# Fitting a nanobody to a MerR family regulator

A largely helical surface that mixes greasy side chains with charged ones poses a double problem. A binder must cover the nonpolar parts closely without leaving nearby charges stranded away from water. Here that surface belongs to a MerR family transcriptional regulator from an unclassified Clostridioides, possibly just one domain of it, and the binder is a 119-residue nanobody.

Target sequence: MKYPMDDVSKITNISSSSIRFYEEKDLLLSISSKPSGVRYFCEEDIERLTFIKDLKNAGLSIKDIHECFHLCDMGDDTIDKRIQLFQ

Starting nanobody: QVQLVESGGGLVQAGGSLRLSCAASGSLDNILGEGWYRQAPGKQRELVATILINGPTVYADSVKGRFTISRDNAKNTVYLQMNSLKPEDTAVYYCRHLDLKDRTLSSYWGQGTQVTVSS

A model of the two together, with the target as the first chain:
């Protein structure tokens, strides 16, 4: 399901400017689909935004959040090894 | 694909302690983090504590210094040690397991365990 910016902002209680900031920081998953100047988000983006909000409210910096997601990005072979070691 | 079994809740007097456990099973290769949320009657579910795959632990301000999250990697079990409990800590506590695989974030939740702190 696709959500416009206003719906995402209402669902997450995150401002549109913060959502745009997180998108620019590469923290959102489904930014690959933007029809003709209108932003749409998927359910996975709502999950990401909610988690980001929780971590920020608990005092974690955006840099630390970005590092966490970046380490877990599917294109990083070393993250797969680190995930296995976490077990 | 991830199953979570929570335990350790119950009734305790103010000032007391409880230890919650959350055992994870299933497909655990893509963990991003694990943690605890709670929901009191009539309130929104809130983060209590989380441990992230890259090392950080984070805590809500309301529990800092009183609660400790830890993980036994051999048992795939995350714990929440709750000390100096207050009636305000009364809630259903939910374990959360987060996966990130192929750019897809997936949350898995336990069924919840009740914690009741009497004055």
């Amino acid at each position: 399901m696709k959500y416009p910016m206003d719906d995402v902002s209402k669902i997450t209680n995150i401002s549109s400017s913060s959502i745009r900031f997180y998108e620019e920081k590469d923290l959102l998953l489904s930014i690959s689909s933007k029809p003709s100047g209108v932003r749409y988000f998927c359910e996975e983006d709502i999950e990401r935004l909610t988690f980001i909000k929780d971590l920020k409210n608990a005092g974690l910096s955006i840099k630390d959040i970005h590092e966490c997601f970046h380490l877990c990005d599917m294109g990083d072979d070393t993250i797969d090894k680190r995930i296995q070691l976490f077990q | 694909q991830v199953q979570l079994v929570e335990s350790g809740g119950g009734l305790v007097q103010a000032g007391g302690s409880l230890r919650l456990s959350c055992a994870a099973s299933g497909s655990l290769d893509n963990i991003l983090g694990e943690g605890w949320y709670r929901q009191a009657p009539g309130k929104q579910r809130e983060l209590v504590a989380t441990i992230l795959i890259n090392g950080p632990t984070v805590y809500a301000d309301s529990v800092k210094g009183r609660f400790t999250i830890s993980r036994d990697n051999a048992k795939n079990t995350v714990y929440l040690q709750m000390n100096s409990l207050k009636p305000e800590d009364t809630a259903v506590y939910y374990c959360r397991h987060l996966d990130l695989k192929d750019r897809t974030l997936s949350s898995y939740w336990g069924q919840g365990t009740q914690v009741t702190v009497s004055s």

All structures and binding outcomes here are computed predictions, and none has been measured. Residues are numbered sequentially along each chain, without an antibody numbering scheme. Each trial makes replacements in the baseline, the best nanobody so far, and is compared with it. The contact partners named are the target's residues.

## The three loops on the helical face

Binder isoleucine 31 rests on the target's Phe86, and serine 107 hydrogen-bonds to Glu47. What follows from changing isoleucine 31 to methionine and serine 107 to alanine?

The variant ranks far lower, and no reliable binding pose emerges. Alanine lacks the hydroxyl that serine offers Glu47, a plausible cost, although methionine may share the blame.

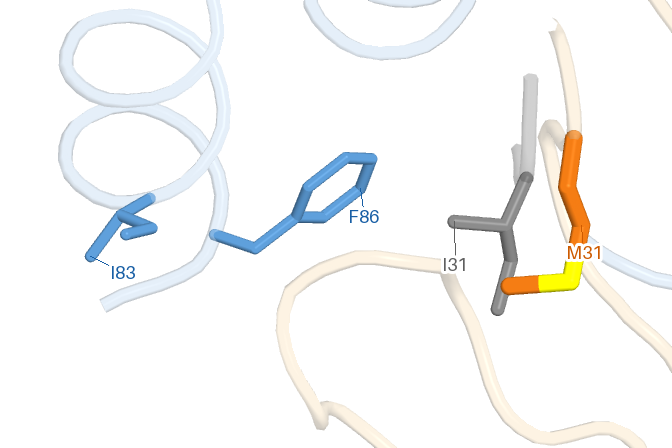
Binder isoleucine 31 to methionine, near Ile83 and Phe86, with the old side chain gray, the new one orange and target residues blue. Here and below, any dashes link polar atoms that lie close in one sampled model; the text follows the consensus of the predictions, so the two can differ.

Leucine 32 nestles among the target's Phe51, Cys68, Phe69 and Cys72, arginine 103 lies against Leu29, and threonine 104 grazes Glu44. How do leucine 32 to valine, arginine 103 to serine and threonine 104 to asparagine fare together?

They score below the baseline, with an uncertain pose. Shorter valine may fail to reach across the nonpolar patch, but the three effects cannot be separated.

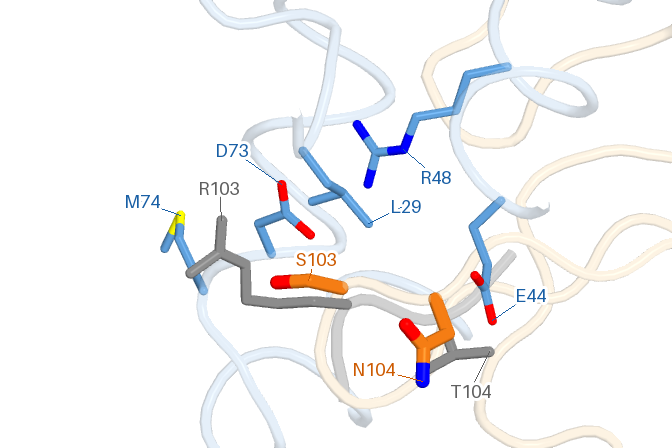
Binder arginine 103 to serine and threonine 104 to asparagine, with the target's Leu29, Glu44, Arg48 and Asp73.

Isoleucine 53 touches the target's Phe86, proline 56 touches Leu60, and leucine 105 lies along Glu47 and Arg48. What about isoleucine 53 to valine, proline 56 to arginine and leucine 105 to phenylalanine?

Predicted affinity increases, and all three enter the baseline. Valine meets Cys68, Leu71 and Arg82, while arginine keeps Leu60 and adds a salt bridge to Asp64. Phenylalanine extends its contacts to Glu44, Phe51 and Phe69, and its backbone hydrogen-bonds to Glu44. The added charge pair and aromatic contacts could both contribute.

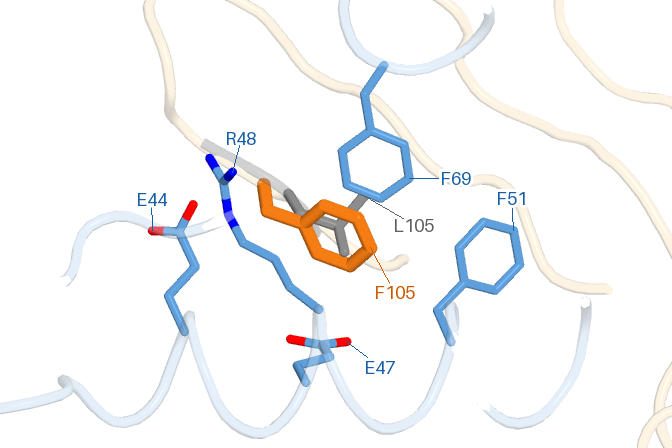
Binder leucine 105 to phenylalanine, with the target's Glu44, Glu47, Arg48, Phe51 and Phe69.

Isoleucine 31 now only brushes the target's Cys72 and Arg82, and glycine 55 just reaches Leu85. Where do isoleucine 31 to tryptophan and glycine 55 to leucine leave the design?

It ranks lower. Leucine finds Ile83, but tryptophan merely skims Cys72. Binder Asn30 loses its hydrogen bond to the Cys72 backbone, and binder Arg103 loses its bonds to Leu28 and Asp73. The extra bulk may disturb the way the loops sit.

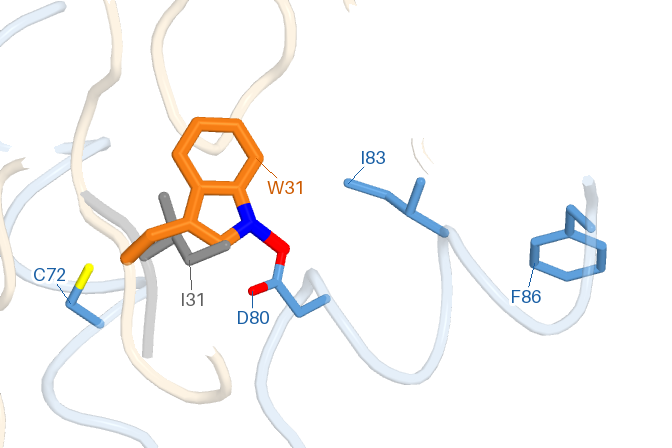
Binder isoleucine 31 to tryptophan, with the target's Cys72, Asp80, Ile83 and Phe86.

## Around the target's Glu47, Cys72 and Asp73

Arginine 96 forms a salt bridge with the target's Glu47, and leucine 100 covers Phe69, Cys72 and Asp73. What is the effect of arginine 96 to isoleucine with leucine 100 to arginine?

The pair is predicted to be harmful. Isoleucine makes no lasting contact. The new arginine keeps leucine's partners and pairs with Asp73, but it also approaches the target's positive Arg48. That repulsion and the missing Glu47 bridge probably outweigh the gain.

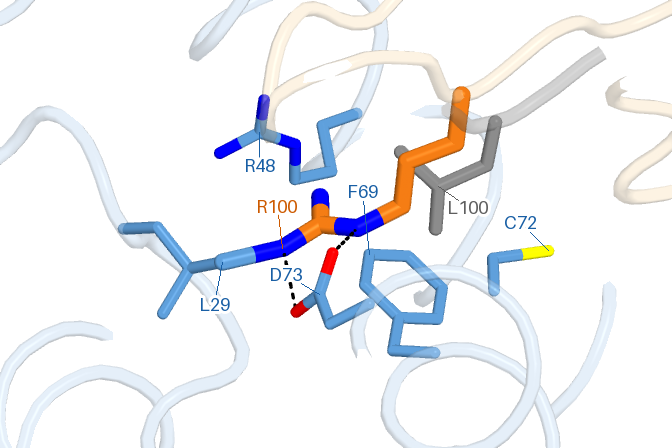
Binder leucine 100 to arginine, with the target's Arg48, Phe69, Cys72 and Asp73.

Leucines 32 and 100 share the patch around the target's Phe69 and Cys72, and the backbone of aspartate 102 bonds to Asp73. How does the design respond to leucine 32 to tyrosine, leucine 100 to arginine and aspartate 102 to leucine?

Predicted affinity decreases sharply, and the binder shifts position. Tyrosine touches Cys72 and hydrogen-bonds to Asp73 but gives up Phe51, Cys68 and Phe69. Arginine again sits between attractive Asp73 and repulsive Arg48, and residue 102 loses its hold. The new polar bonds seem a poor exchange for the nonpolar cover.

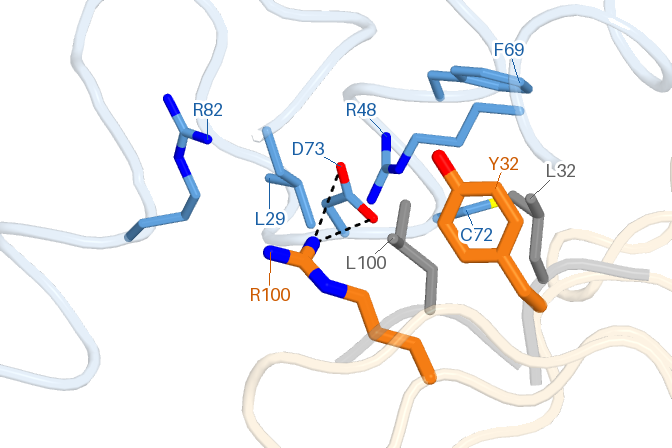
Binder leucine 100 to arginine and leucine 32 to tyrosine near the target's Arg48, Phe69, Cys72 and Asp73, with the old binder laid onto the new pose.

Asparagine 30 bonds to the target's Cys72 backbone, phenylalanine 105 spans Glu44, Glu47, Arg48, Phe51 and Phe69, and serine 107 bonds to Glu47. What comes of asparagine 30 to aspartate, phenylalanine 105 to methionine and serine 107 to glutamate?

This set scores far below the baseline and has no dependable pose. Chemistry suggests several causes: aspartate cannot donate a side-chain hydrogen bond, methionine lacks the flat ring, and glutamate would bring negative charge toward Glu47.

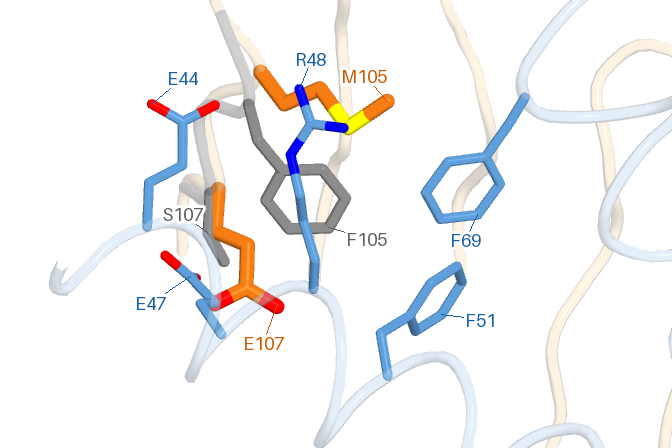
Binder phenylalanine 105 to methionine and serine 107 to glutamate, laid onto the earlier design's pose, with the target's Glu44, Glu47, Arg48, Phe51 and Phe69.

Leucine 100 lies over the target's Phe69, Cys72 and Asp73, while aspartate 102 holds Asp73 through its backbone. What happens with leucine 100 to alanine and aspartate 102 to alanine?

The design ranks much lower and cannot be placed with confidence. A methyl group probably covers too little of the patch, and aspartate's side chain may also have helped shape the loop.

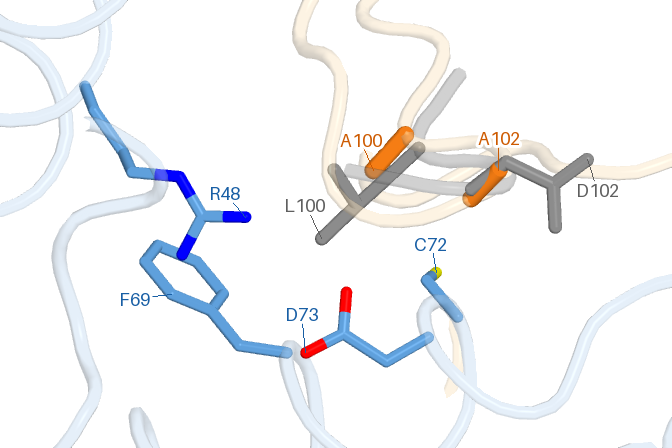
Binder leucine 100 and aspartate 102 each to alanine, with the target's Arg48, Phe69, Cys72 and Asp73.

Isoleucine 31 has only glancing contact with the target's Cys72 and Arg82, and serine 107 still bonds to Glu47. How does isoleucine 31 to serine with serine 107 to alanine compare?

It is predicted to be very harmful, again without a trustworthy pose. Alanine 107 is common to this trial and the first, which casts suspicion on it, but position 31 changes both times too.

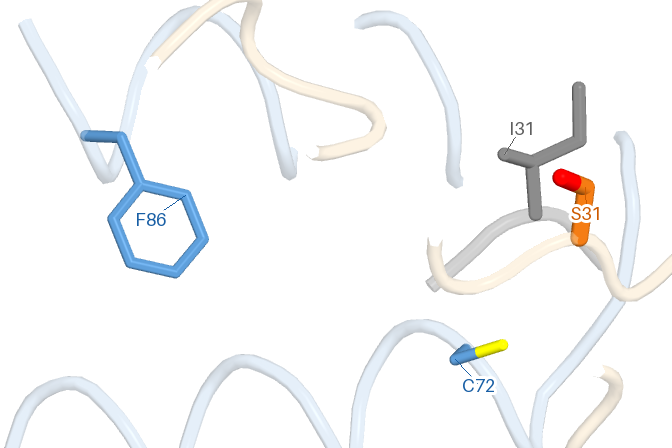
Binder isoleucine 31 to serine, with the target's Cys72 and Phe86.

## CDR3 and the neighboring loops

Arginine 103 reaches the target's Asp26, Leu28 and Leu29, and its backbone bonds to Arg48 and Asp73. Threonine 104 hardly meets Glu44 and Arg48. What do arginine 103 to asparagine and threonine 104 to arginine do?

Predicted affinity increases greatly, and both join the baseline. Asparagine keeps the backbone bonds and adds a hydrogen bond to Arg48. The new arginine takes over Leu29 and forms a salt bridge with Glu44. The charge seems better placed one residue along, even though the Asp26 bridge and binder Tyr37's hydrogen bond to Asp54 disappear.

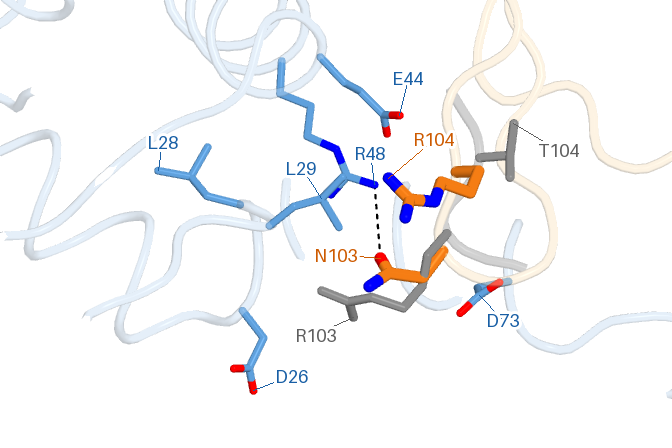
Binder arginine 103 to asparagine and threonine 104 to arginine, with the target's Asp26, Leu28, Leu29, Glu44, Arg48 and Asp73.

Asparagine 30 bonds to the target's Cys72 backbone, and leucine 100 now touches Phe69 and Cys72. Where does asparagine 30 to serine with leucine 100 to tyrosine rank?

It ranks far lower. Tyrosine keeps both partners and adds Asp73, but serine only grazes Cys72. Serine may be too short to make the hydrogen bond, though a poor fit of the tyrosine cannot be excluded.

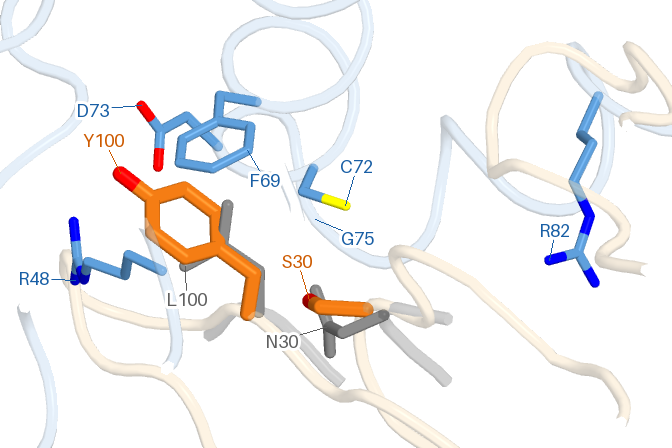
Binder leucine 100 to tyrosine and asparagine 30 to serine, with the target's Arg48, Phe69, Cys72 and Asp73.

In CDR2, valine 53 sits against the target's Cys68 and Cys72, and arginine 56 touches Leu60 while pairing with Asp64. What results from valine 53 to phenylalanine and arginine 56 to isoleucine?

The variant scores below the baseline. Phenylalanine contacts Leu71, Cys72 and Ile79, and isoleucine keeps Leu60 but cannot pair with Asp64. Binder Leu32 also slips off Phe51. Either the lost bridge or displacement by the ring could be responsible.

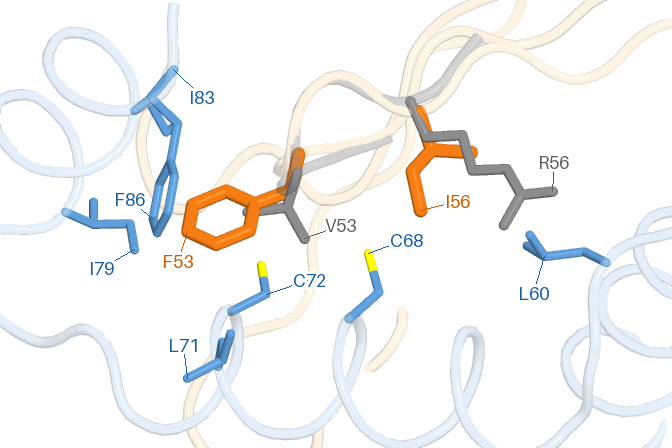
Binder valine 53 to phenylalanine and arginine 56 to isoleucine, with the target's Leu60, Cys68, Leu71, Cys72 and Ile79.

Leucine 98 leans on the target's Phe51, near serine 107 and its bond to Glu47. How do leucine 98 to methionine and serine 107 to asparagine affect the prediction?

Predicted affinity decreases steeply. Both new residues keep the old partners, so their own contacts do not explain it. The cost may be indirect, since binder Arg96 loses its Glu47 bridge and binder Phe105 leaves Phe69.

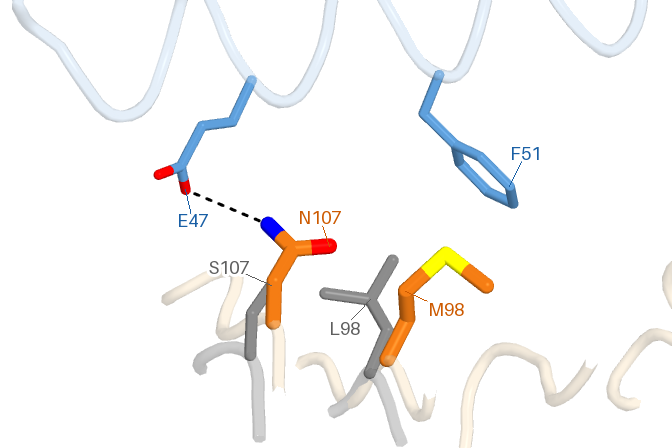
Binder leucine 98 to methionine and serine 107 to asparagine, with the target's Glu47 and Phe51.

## The rim of the site and its aromatic center

Asparagine 54 lightly brushes the target's Cys68 and Leu71, and aspartate 99 has no stable partner. What is the outcome of asparagine 54 to glutamine and aspartate 99 to threonine?

The pair is predicted to be helpful and is carried forward. Longer glutamine settles against Leu71, while threonine also lacks a lasting contact. The added reach may help, as may removing a negative charge near a rather acidic surface.

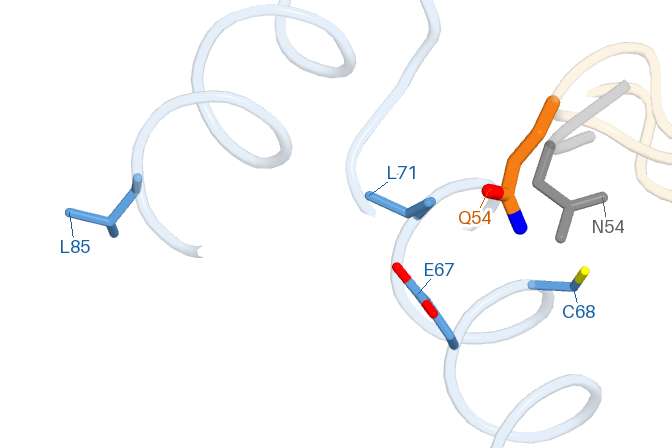
Binder asparagine 54 to glutamine, with the target's Glu67, Cys68, Leu71 and Leu85.

Arginine 56 lies along the target's Leu60 and pairs with Asp64, and aspartate 102 bonds to Asp73 through its backbone. How do arginine 56 to threonine and aspartate 102 to serine fare?

They rank lower. Serine preserves the backbone bond, whereas threonine loses both partners and binder Gln54 leaves Leu71. Position 56 is the likelier cause, since neither threonine nor the earlier isoleucine can supply a salt bridge.

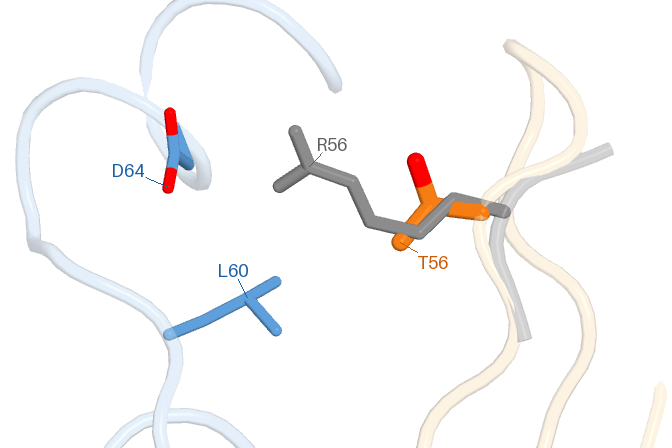
Binder arginine 56 to threonine, with the target's Leu60 and Asp64.

Aspartate 29 lies near the target's like-charged Asp76, and asparagine 103 bonds to Arg48 and Asp73. What follows from aspartate 29 to serine and asparagine 103 to arginine?

The design scores below the baseline. Serine removes the repulsion but makes no lasting contact. Arginine regains Asp26, Leu28 and Leu29 and keeps the backbone bonds, yet forfeits asparagine's additional bond to Arg48. This suggests that a neutral acceptor suits position 103, although the serine's effect is not isolated.

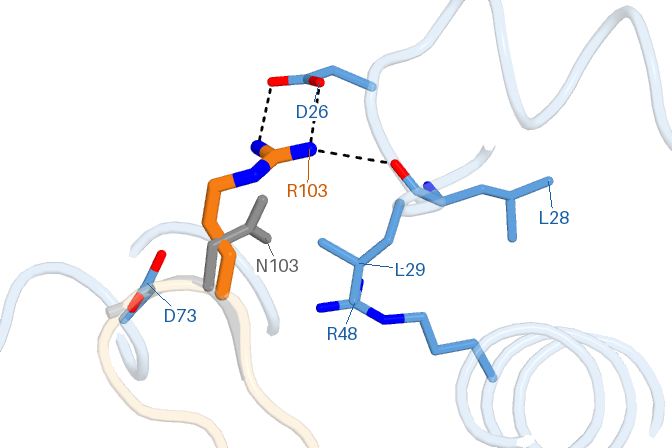
Binder asparagine 103 to arginine, with the target's Asp26, Leu28, Leu29, Arg48 and Asp73.

Isoleucine 31 skims the target's Cys72, and phenylalanine 105 stretches from Glu44 to Phe51 and Phe69. What do isoleucine 31 to tyrosine and phenylalanine 105 to tyrosine bring?

Together they are predicted to be strongly harmful. Binder Tyr31 gains no contact, Tyr105 loses Phe69, and Arg96 no longer pairs with Glu47. The added hydroxyl at 105 may fit poorly among the nonpolar rings, though bulk at 31 could also matter.

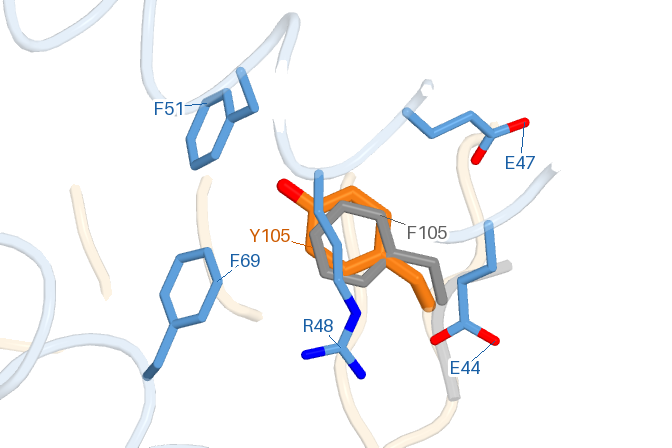
Binder phenylalanine 105 to tyrosine, with the target's Glu44, Glu47, Arg48, Phe51 and Phe69.

## What this target wants

The best design carries Val53, Gln54, Arg56, Thr99, Asn103, Arg104 and Phe105. It ranks far higher than the starting nanobody and has a confidently predicted interface.

Its sequence: QVQLVESGGGLVQAGGSLRLSCAASGSLDNILGEGWYRQAPGKQRELVATILVQGRTVYADSVKGRFTISRDNAKNTVYLQMNSLKPEDTAVYYCRHLTLKDNRFSSYWGQGTQVTVSS

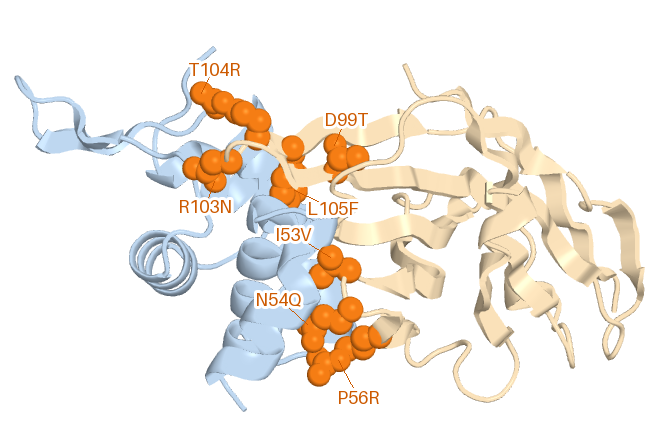
The final complex, with the target pale blue, the binder pale orange and side chains that differ from the start as orange spheres.

The predictions favor nonpolar cover over the target's Phe51, Cys68, Phe69 and Cys72, supplied by binder leucines 32, 98 and 100 and Phe105. Beside them, binder Leu52, Val53, Gln54 and Val58 line the stretch formed by the target's Leu55, Leu60, Cys68 and Leu71.

Around this core, they favor binder arginines at 56, 96 and 104, facing the target's Asp64, Glu47 and Glu44. Small neutral polar residues complete the rim: binder Asn30 to the Cys72 backbone, Asn103 to Arg48 and Ser107 to Glu47. The binder's backbone at 102 and 103 holds Asp73.

Because replacements always come in groups, the warnings are inferences. The predictions disfavor shrinking the core leucines or making them polar, placing a positive charge at 100 beside the target's Arg48, and putting a large ring at 31. They also disfavor changing Phe105 or Ser107, and giving up the salt bridges to the target's Glu47 and Asp64.